Biochemist: The target is a cupin domain-containing protein from Comamonadaceae.

Target sequence: MADIKPLLAPEEILQALKESIRPGVPSFFKLRTQLPAAGRSDVPIAATERMTVILKSYAEGGENEIHAHPHEDHVFVVLQGQASFYGPRGELKIADPYDGVVLPAGTFYRFISSGEVPLVMLRVGCAEAGSDIFARIRLDGEPLPANSTENRQVTPVLSSKWFPAVAA

Starting minibinder: MVKITKEKSQNPNGVDFVLTYEGENPVEYYLSIIKTPSGKYRALISSAEKKESATYVEETLEELIELLEKKYNVEGILKVYNQ

The predicted pose of the binder on its target:
């Protein structure tokens, strides 16, 4: 079994997604990730020119502040743990495994890992081809690049645990 | 003048507040204080009117509340937390 290495840097994630594009050819995948002990980690899974598929994991910390994606609709599906989703006016929604949310482009939100085990979510984003899918804006409308300090508040540390858990 | 309203949090380890700053242009901050699995205290705070969002983490509730009260010019969060 080849090691599946979560990527921690946004530039690595973007590059891996671009390299995964296979025009006219389906990309089959299995969802597996080494889990973080702290912060967040991402596994780029698959992409097309219009769609990205990322498996995201969060332990304690590493979540973004409230932001919006001006060019991308996206969905989260919780696979493990619990996400608490917040809007800018205190809107709160708890998502447990197999709950999900669709976030239209321009929607301001954040989430945190709020369960006892690391949060794992499937993220699928959709945008027009050529869009800057990593564009983020703050509540004040100013840019929030994916590699900004607001997006990387906790140094990620990987653990020895996996999703899904596998028999030793 | 800041009015503190306690809200019931859906998170069992959390307490939610609305901080209302009265005036001609009223401002609301939505604050969640959450005890983390590692035993720390985490605050999420945002305001649509001020277009702000922030997260704070401290080792104790008292340290967190002291930080919040100083940064947001408010008193009485701990008293409301305990109600």
């Amino acid at each position: 079994m080849a090691d599946i290495k979560p990527l921690l840097a946004p530039e690595e994630i973007l590059q891996a997604l671009k390299e995964s594009i296979r025009p006219g050819v389906p990309s089959f995948f299995k969802l597996r990730t080494q889990l973080p002990a702290a912060g967040r980690s991402d596994v780029p899974i698959a992409a097309t020119e219009r769609m990205t598929v990322i498996l995201k994991s969060y332990a304690e910390g590493g979540e973004n502040e409230i932001h919006a994606h001006p060019h991308e609709d996206h969905v989260f599906v919780v696979l493990q743990g619990q996400a608490s989703f917040y809007g800018p006016r205190g809107e709160l929604k708890i998502a447990d495994p197999y709950d999900g949310v669709v976030l239209p482009a321009g929607t301001f939100y954040r989430f945190i890992s709020s369960g006892e085990v690391p949060l794992v979510m499937l993220r699928v984003g959709c945008a027009e081809a050529g869009s800057d899918i990593f564009a983020r804006i703050r509540l004040d409308g100013e840019p929030l690049p994916a590699n900004s300090t607001e997006n990387r508040q906790v140094t990620p540390v990987l653990s020895s645990k996996w999703f899904p858990a596998v028999a030793a | 003048m800041v009015k503190i309203t306690k809200e019931k949090s859906q998170n069992p380890n959390g307490v939610d507040f609305v901080l209302t700053y009265e005036g001609e242009n009223p401002v609301e901050y939505y604050l969640s204080i959450i005890k983390t699995p590692s035993g720390k205290y985490r605050a999420l705070i945002s305001s649509a009117e001020k277009k702000e969002s922030a997260t704070y983490v401290e080792e104790t509730l008292e340290e967190l509340i002291e930080l919040l009260e100083k940064k947001y010019n408010v008193e009485g969060i701990l008293k409301v937390y305990n109600q």

Structural biologist: All structures and binding effects here are computed, and none is measured.

Biochemist: The starting design is our first incumbent, the best so far. Its strand residue L44 rests against target Y86, R110 and I112. What does L44Y do?

Structural biologist: Predicted binding is weaker, so leucine stays. Tyrosine meets the same residues, but binder S46 and S53 lose hydrogen bonds to the target backbone. The larger ring probably nudges the binder out of position.

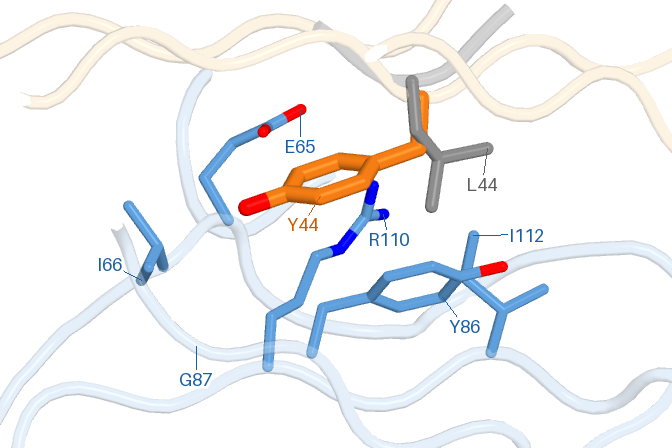
Binder edit L44Y near target Y86, R110 and I112, with the old side chain gray, the new one orange and target residues blue. Dashes in these pictures mark polar contacts in a single prediction; the text counts only contacts that most of the models share.

Biochemist: How about S46G, A48G and T55V together? S46 hydrogen-bonds to the target's P88 backbone, A48 touches target R89, and T55 hydrogen-bonds to target E65 and R110.

Structural biologist: That is expected to be a much weaker binder. The glycines make little contact, valine only grazes R110, and binder A54 loses its backbone bond to E65. Lost hydrogen bonds and added flexibility may both matter, but the edits can't be separated.

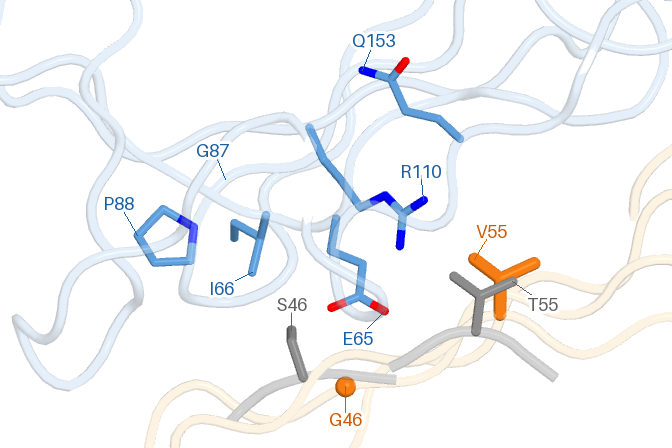
T55V and S46G with target E65, P88 and R110.

Biochemist: Starting again from the incumbent, take L44Y with E49Q and K51N. Besides leucine's contacts, E49 forms a salt bridge with target R89, and K51 lies against target L139 and D140.

Structural biologist: Predicted binding is far weaker, and the binder can't be placed reliably. L44Y is unfavorable alone, but the share of the other edits is unknown.

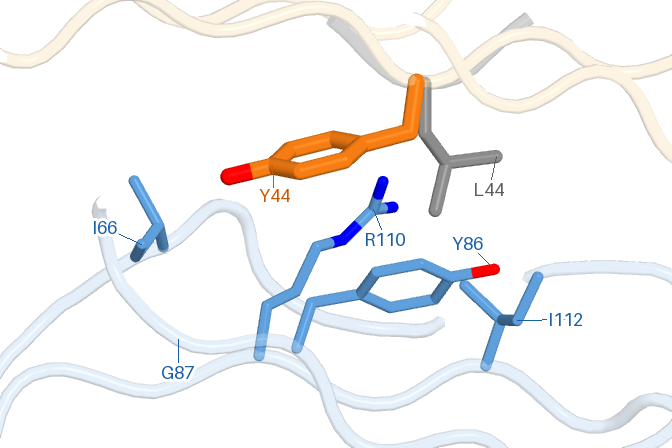
L44Y with target Y86, R110 and I112.

Biochemist: Binder strand residue S53 hydrogen-bonds to target E65 and the backbone of target I66. What happens with S53E?

Structural biologist: The design is expected to be a far weaker binder. Glutamate gains a salt bridge with target R110 but sits near the negative E65, and binder A54 and T55 lose their backbone bonds to E65. Repulsion and extra length plausibly push the strand away.

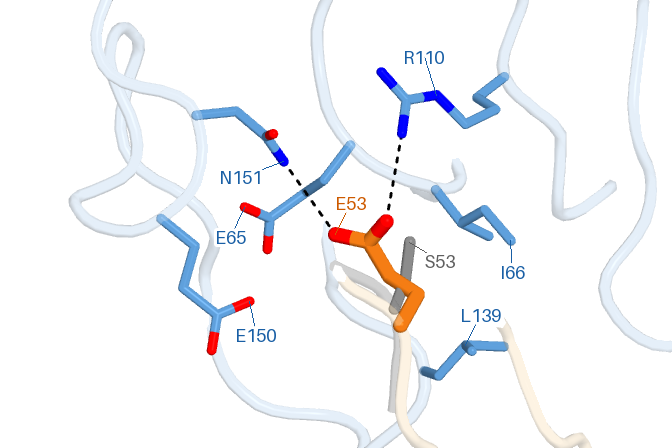
S53E with target E65, I66 and R110.

Biochemist: And E49D alone, at the loop position paired with target R89?

Structural biologist: Predicted binding is much weaker, with no dependable model of the complex. Aspartate keeps the charge on a shorter side chain, which may suit this loop poorly, but there are no contacts to check that against.

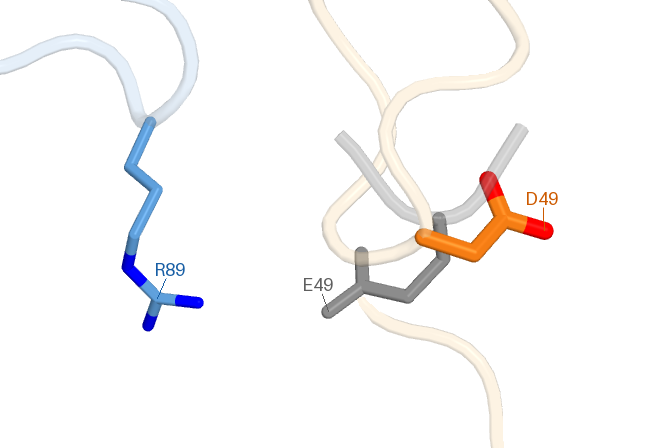
E49D with target R89.

Biochemist: Suppose E49D comes with Y30L and K51S. In the incumbent, Y30 rests on target R89 and G90, E49 pairs with R89, and K51 meets target L139 and D140.

Structural biologist: Expect a much weaker binder, whose placement is uncertain. E49D does that by itself, so we learn little about the other positions.

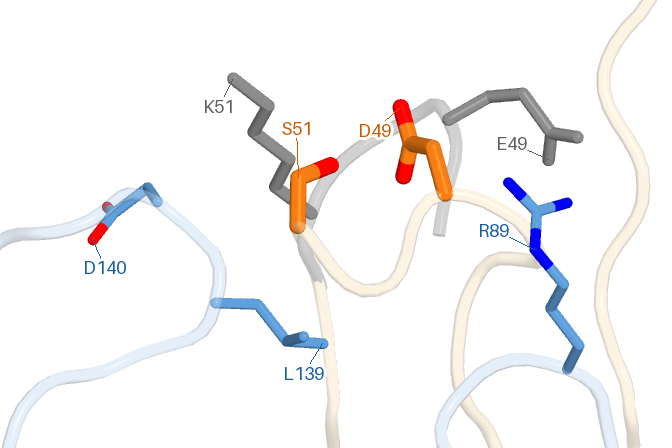
K51S and E49D, laid onto the earlier design's pose, with target R89, L139 and D140.

Biochemist: What does S53Y do, replacing the serine bonded to target E65 and I66?

Structural biologist: It makes predicted binding far weaker. The ring touches target E65, I66 and L139, but serine's hydrogen bonds disappear, as does binder A54's backbone bond to E65. Since glutamate also fares poorly here, size seems to matter beyond charge.

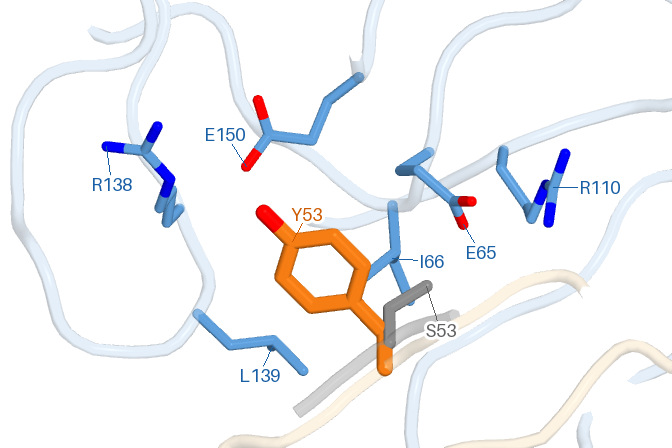
S53Y with target E65, I66 and L139.

Biochemist: Binder P37, in a loop, only brushes target E60 and G115. How does P37L compare?

Structural biologist: Predicted binding is essentially unchanged, so proline stays. Unlike proline, leucine has a backbone NH, and it gains a backbone hydrogen bond to E60 along with contact to target E116. Binder T36 loses some contact with E60, perhaps offsetting this.

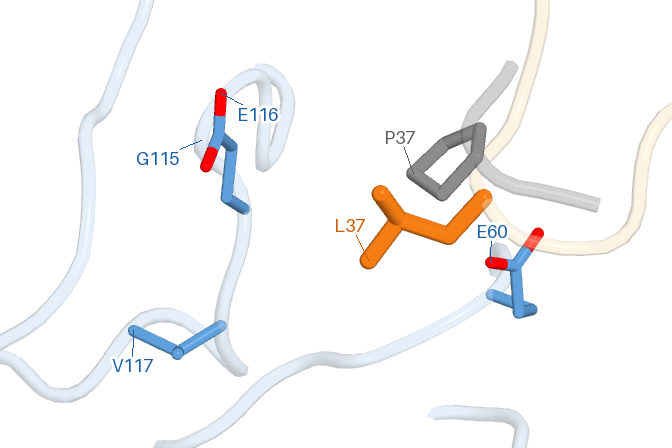
P37L with target E60, G115 and E116.

Biochemist: Now take I34E, E49D and K51R. Strand residue I34 grazes target Y86 and I112, E49 pairs with target R89, and K51 touches target L139 and D140.

Structural biologist: This is expected to be a far weaker binder, and no trustworthy arrangement emerges. A charge beside that hydrophobic patch could be costly, but E49D alone is enough to account for the result.

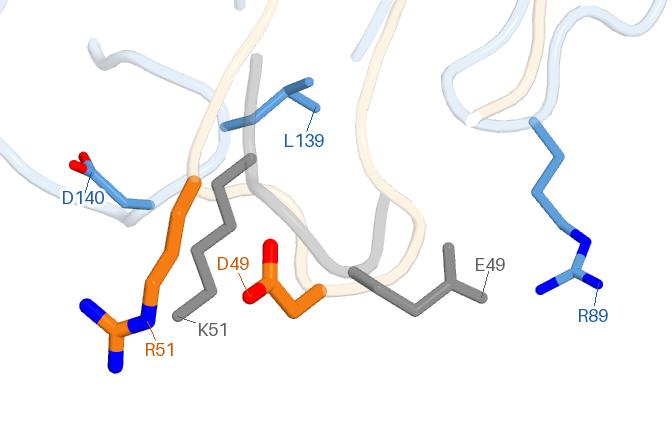
K51R and E49D with target R89, L139 and D140.

Biochemist: What about K51R by itself, at the strand position against target L139 and D140?

Structural biologist: Predicted binding is about the same, and lysine is retained. Arginine touches the same residues, so either long, positive side chain seems to fit.

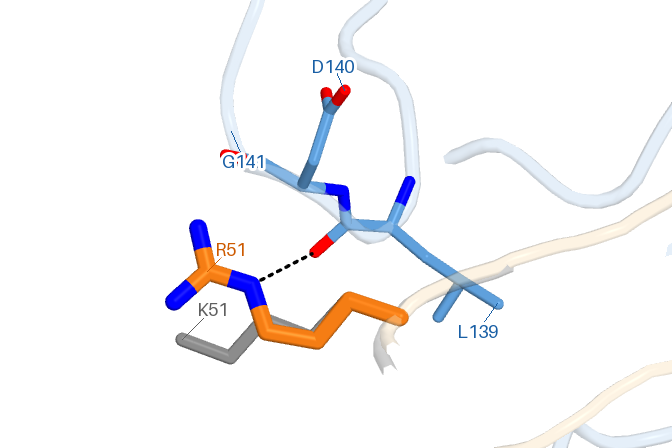
K51R with target L139, D140 and G141.

Biochemist: Binder strand residue S47 makes only glancing contact with target P88 and L139. What comes of S47Y?

Structural biologist: Much weaker predicted binding, with the binder's position unresolved. There may be no room for a ring, though no contacts are available to confirm it.

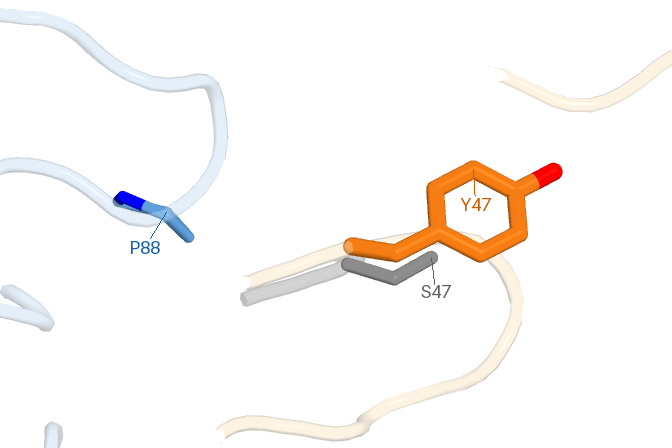
S47Y with target P88.

Biochemist: Binder R42, on a strand, forms a salt bridge with target E63 and lies near the positive target R110. And R42Q?

Structural biologist: There is no real change in predicted binding, so arginine remains. Glutamine just brushes target I112. Removing an attraction and a repulsion together may roughly cancel.

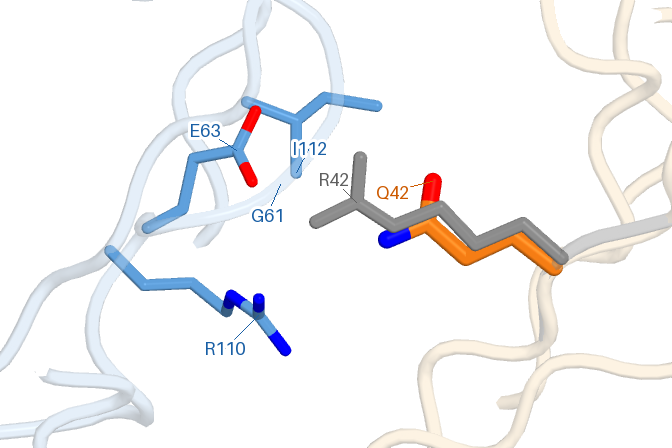
R42Q with target E63, R110 and I112.

Biochemist: Consider Y30D, R42S and T55Y. Y30 lies on target R89 and G90, R42 pairs with target E63, and T55 hydrogen-bonds to target E65 and R110.

Structural biologist: That combination is expected to be a much weaker binder, and its docking is unreliable. Losing the ring at binder position 30 or adding one at 55 could be responsible, but neither is tried alone.

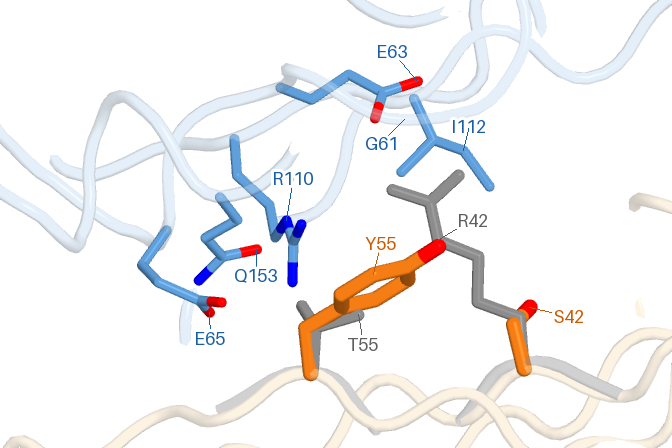
T55Y and R42S, laid onto the earlier design's pose, with target E63, E65 and R110.

Biochemist: The incumbent is still the starting design. Its loop residue N11 hydrogen-bonds to target S84 and Y86. What does N11H give?

Structural biologist: Predicted binding is stronger, and this becomes the incumbent. Histidine gives up the Y86 bond, keeps the one to S84, and settles against target L92 and I94. A polar ring probably suits this spot, where a hydroxyl adjoins hydrophobic side chains. Elsewhere, binder S32 bonds to Y86, and binder A48 replaces S46 in bonding to the target's P88 backbone.

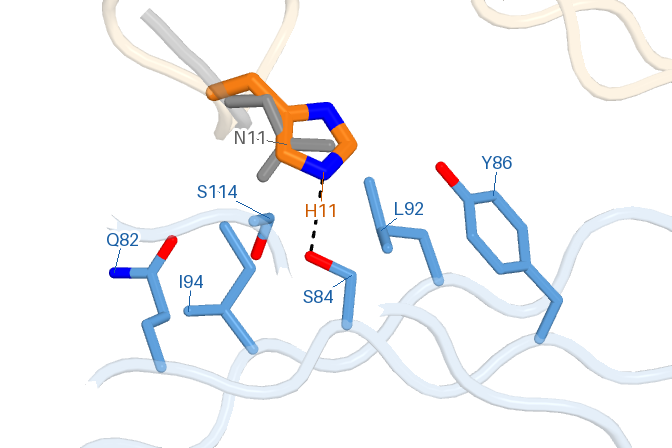
N11H with target S84, Y86, L92 and I94.

Biochemist: On that background, add D16N, Y41W and A54S, all in strands. D16 grazes target L92, Y41 has no lasting target contact, and A54's backbone bonds to target E65.

Structural biologist: The result is expected to be a stronger binder, and all three edits carry forward. N16 skims target E91, W41 still makes no lasting contact, and S54 keeps the backbone bond. Binder S9 and Q10 gain hydrogen bonds to E91, while the new S32 and A48 bonds go. Removing a negative charge near E91 might let that loop approach, but no edit can be credited individually.

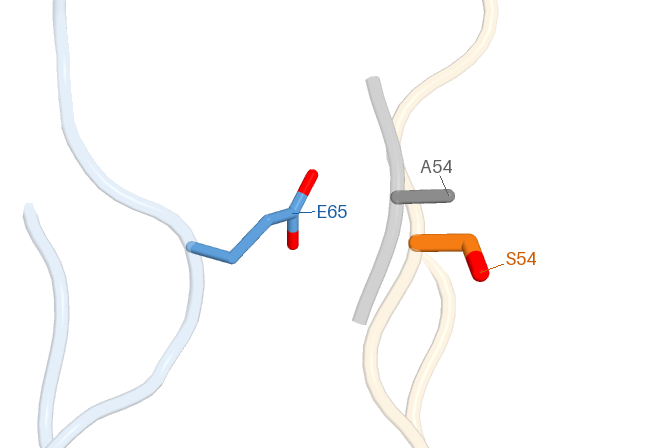
A54S with target E65.

Biochemist: What about E28K, E49S and T55R? In the incumbent, E28 and E49 both form salt bridges with target R89, and T55 hydrogen-bonds to target E65 and R110.

Structural biologist: Predicted binding stays about level, so the incumbent stands. K28 and S49 lose steady contact with the target. R55 forms a salt bridge with E65 and hydrogen-bonds to the backbone of target E63, E150 and N151. Binder S54's backbone switches from E65 to R110, which binder I45 also bonds to. These gains may offset the losses, so the R89 salt bridges look dispensable in this combination.

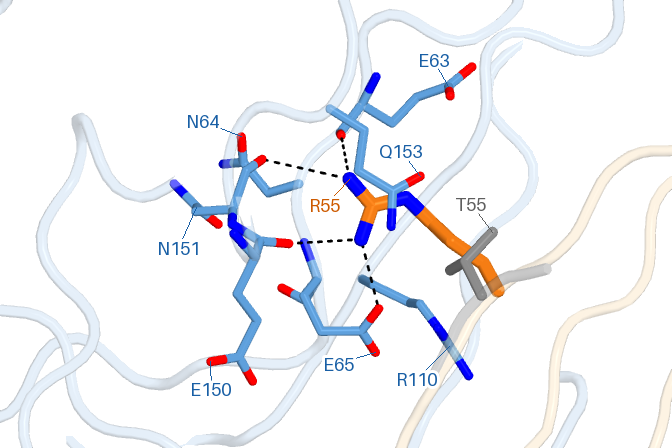
T55R with target E63, E65, E150 and N151.

Biochemist: Which design is best overall?

Structural biologist: The one carrying N11H, D16N, Y41W and A54S. It is expected to be a much stronger binder than the start, and its interface is predicted with confidence.

Final sequence: MVKITKEKSQHPNGVNFVLTYEGENPVEYYLSIIKTPSGKWRALISSAEKKESSTYVEETLEELIELLEKKYNVEGILKVYNQ

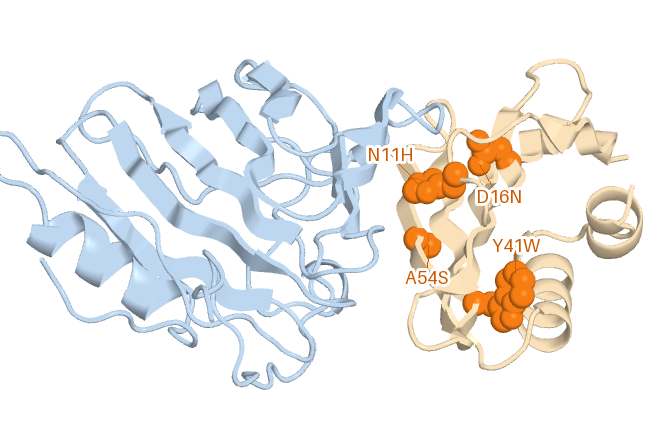
The final complex, with the target pale blue, the binder pale orange and side chains that differ from the start as orange spheres.

Biochemist: What does this target want from a binder?

Structural biologist: The predictions favor a binder strand, positions 53 to 55, hydrogen-bonded along target E65 and I66, with a small serine at 53. Threonine serves at 55, and arginine is accommodated there alongside other edits. They prefer leucine to tyrosine at 44, against target Y86, R110 and I112. Histidine at 11 suits target S84 and I94, while polar binder S9 and Q10 engage target E91.

The best design also holds target R89 with binder E28, Y30 and E49, and target E60 with binder T36 and S38, though only E49 among these is edited alone. Binder positions 37, 42 and 51 tolerate the single edits tried. The predictions argue against tyrosine at binder 44, 47 or 53, aspartate at 49, and glutamate at 53, beside the target's acidic E65.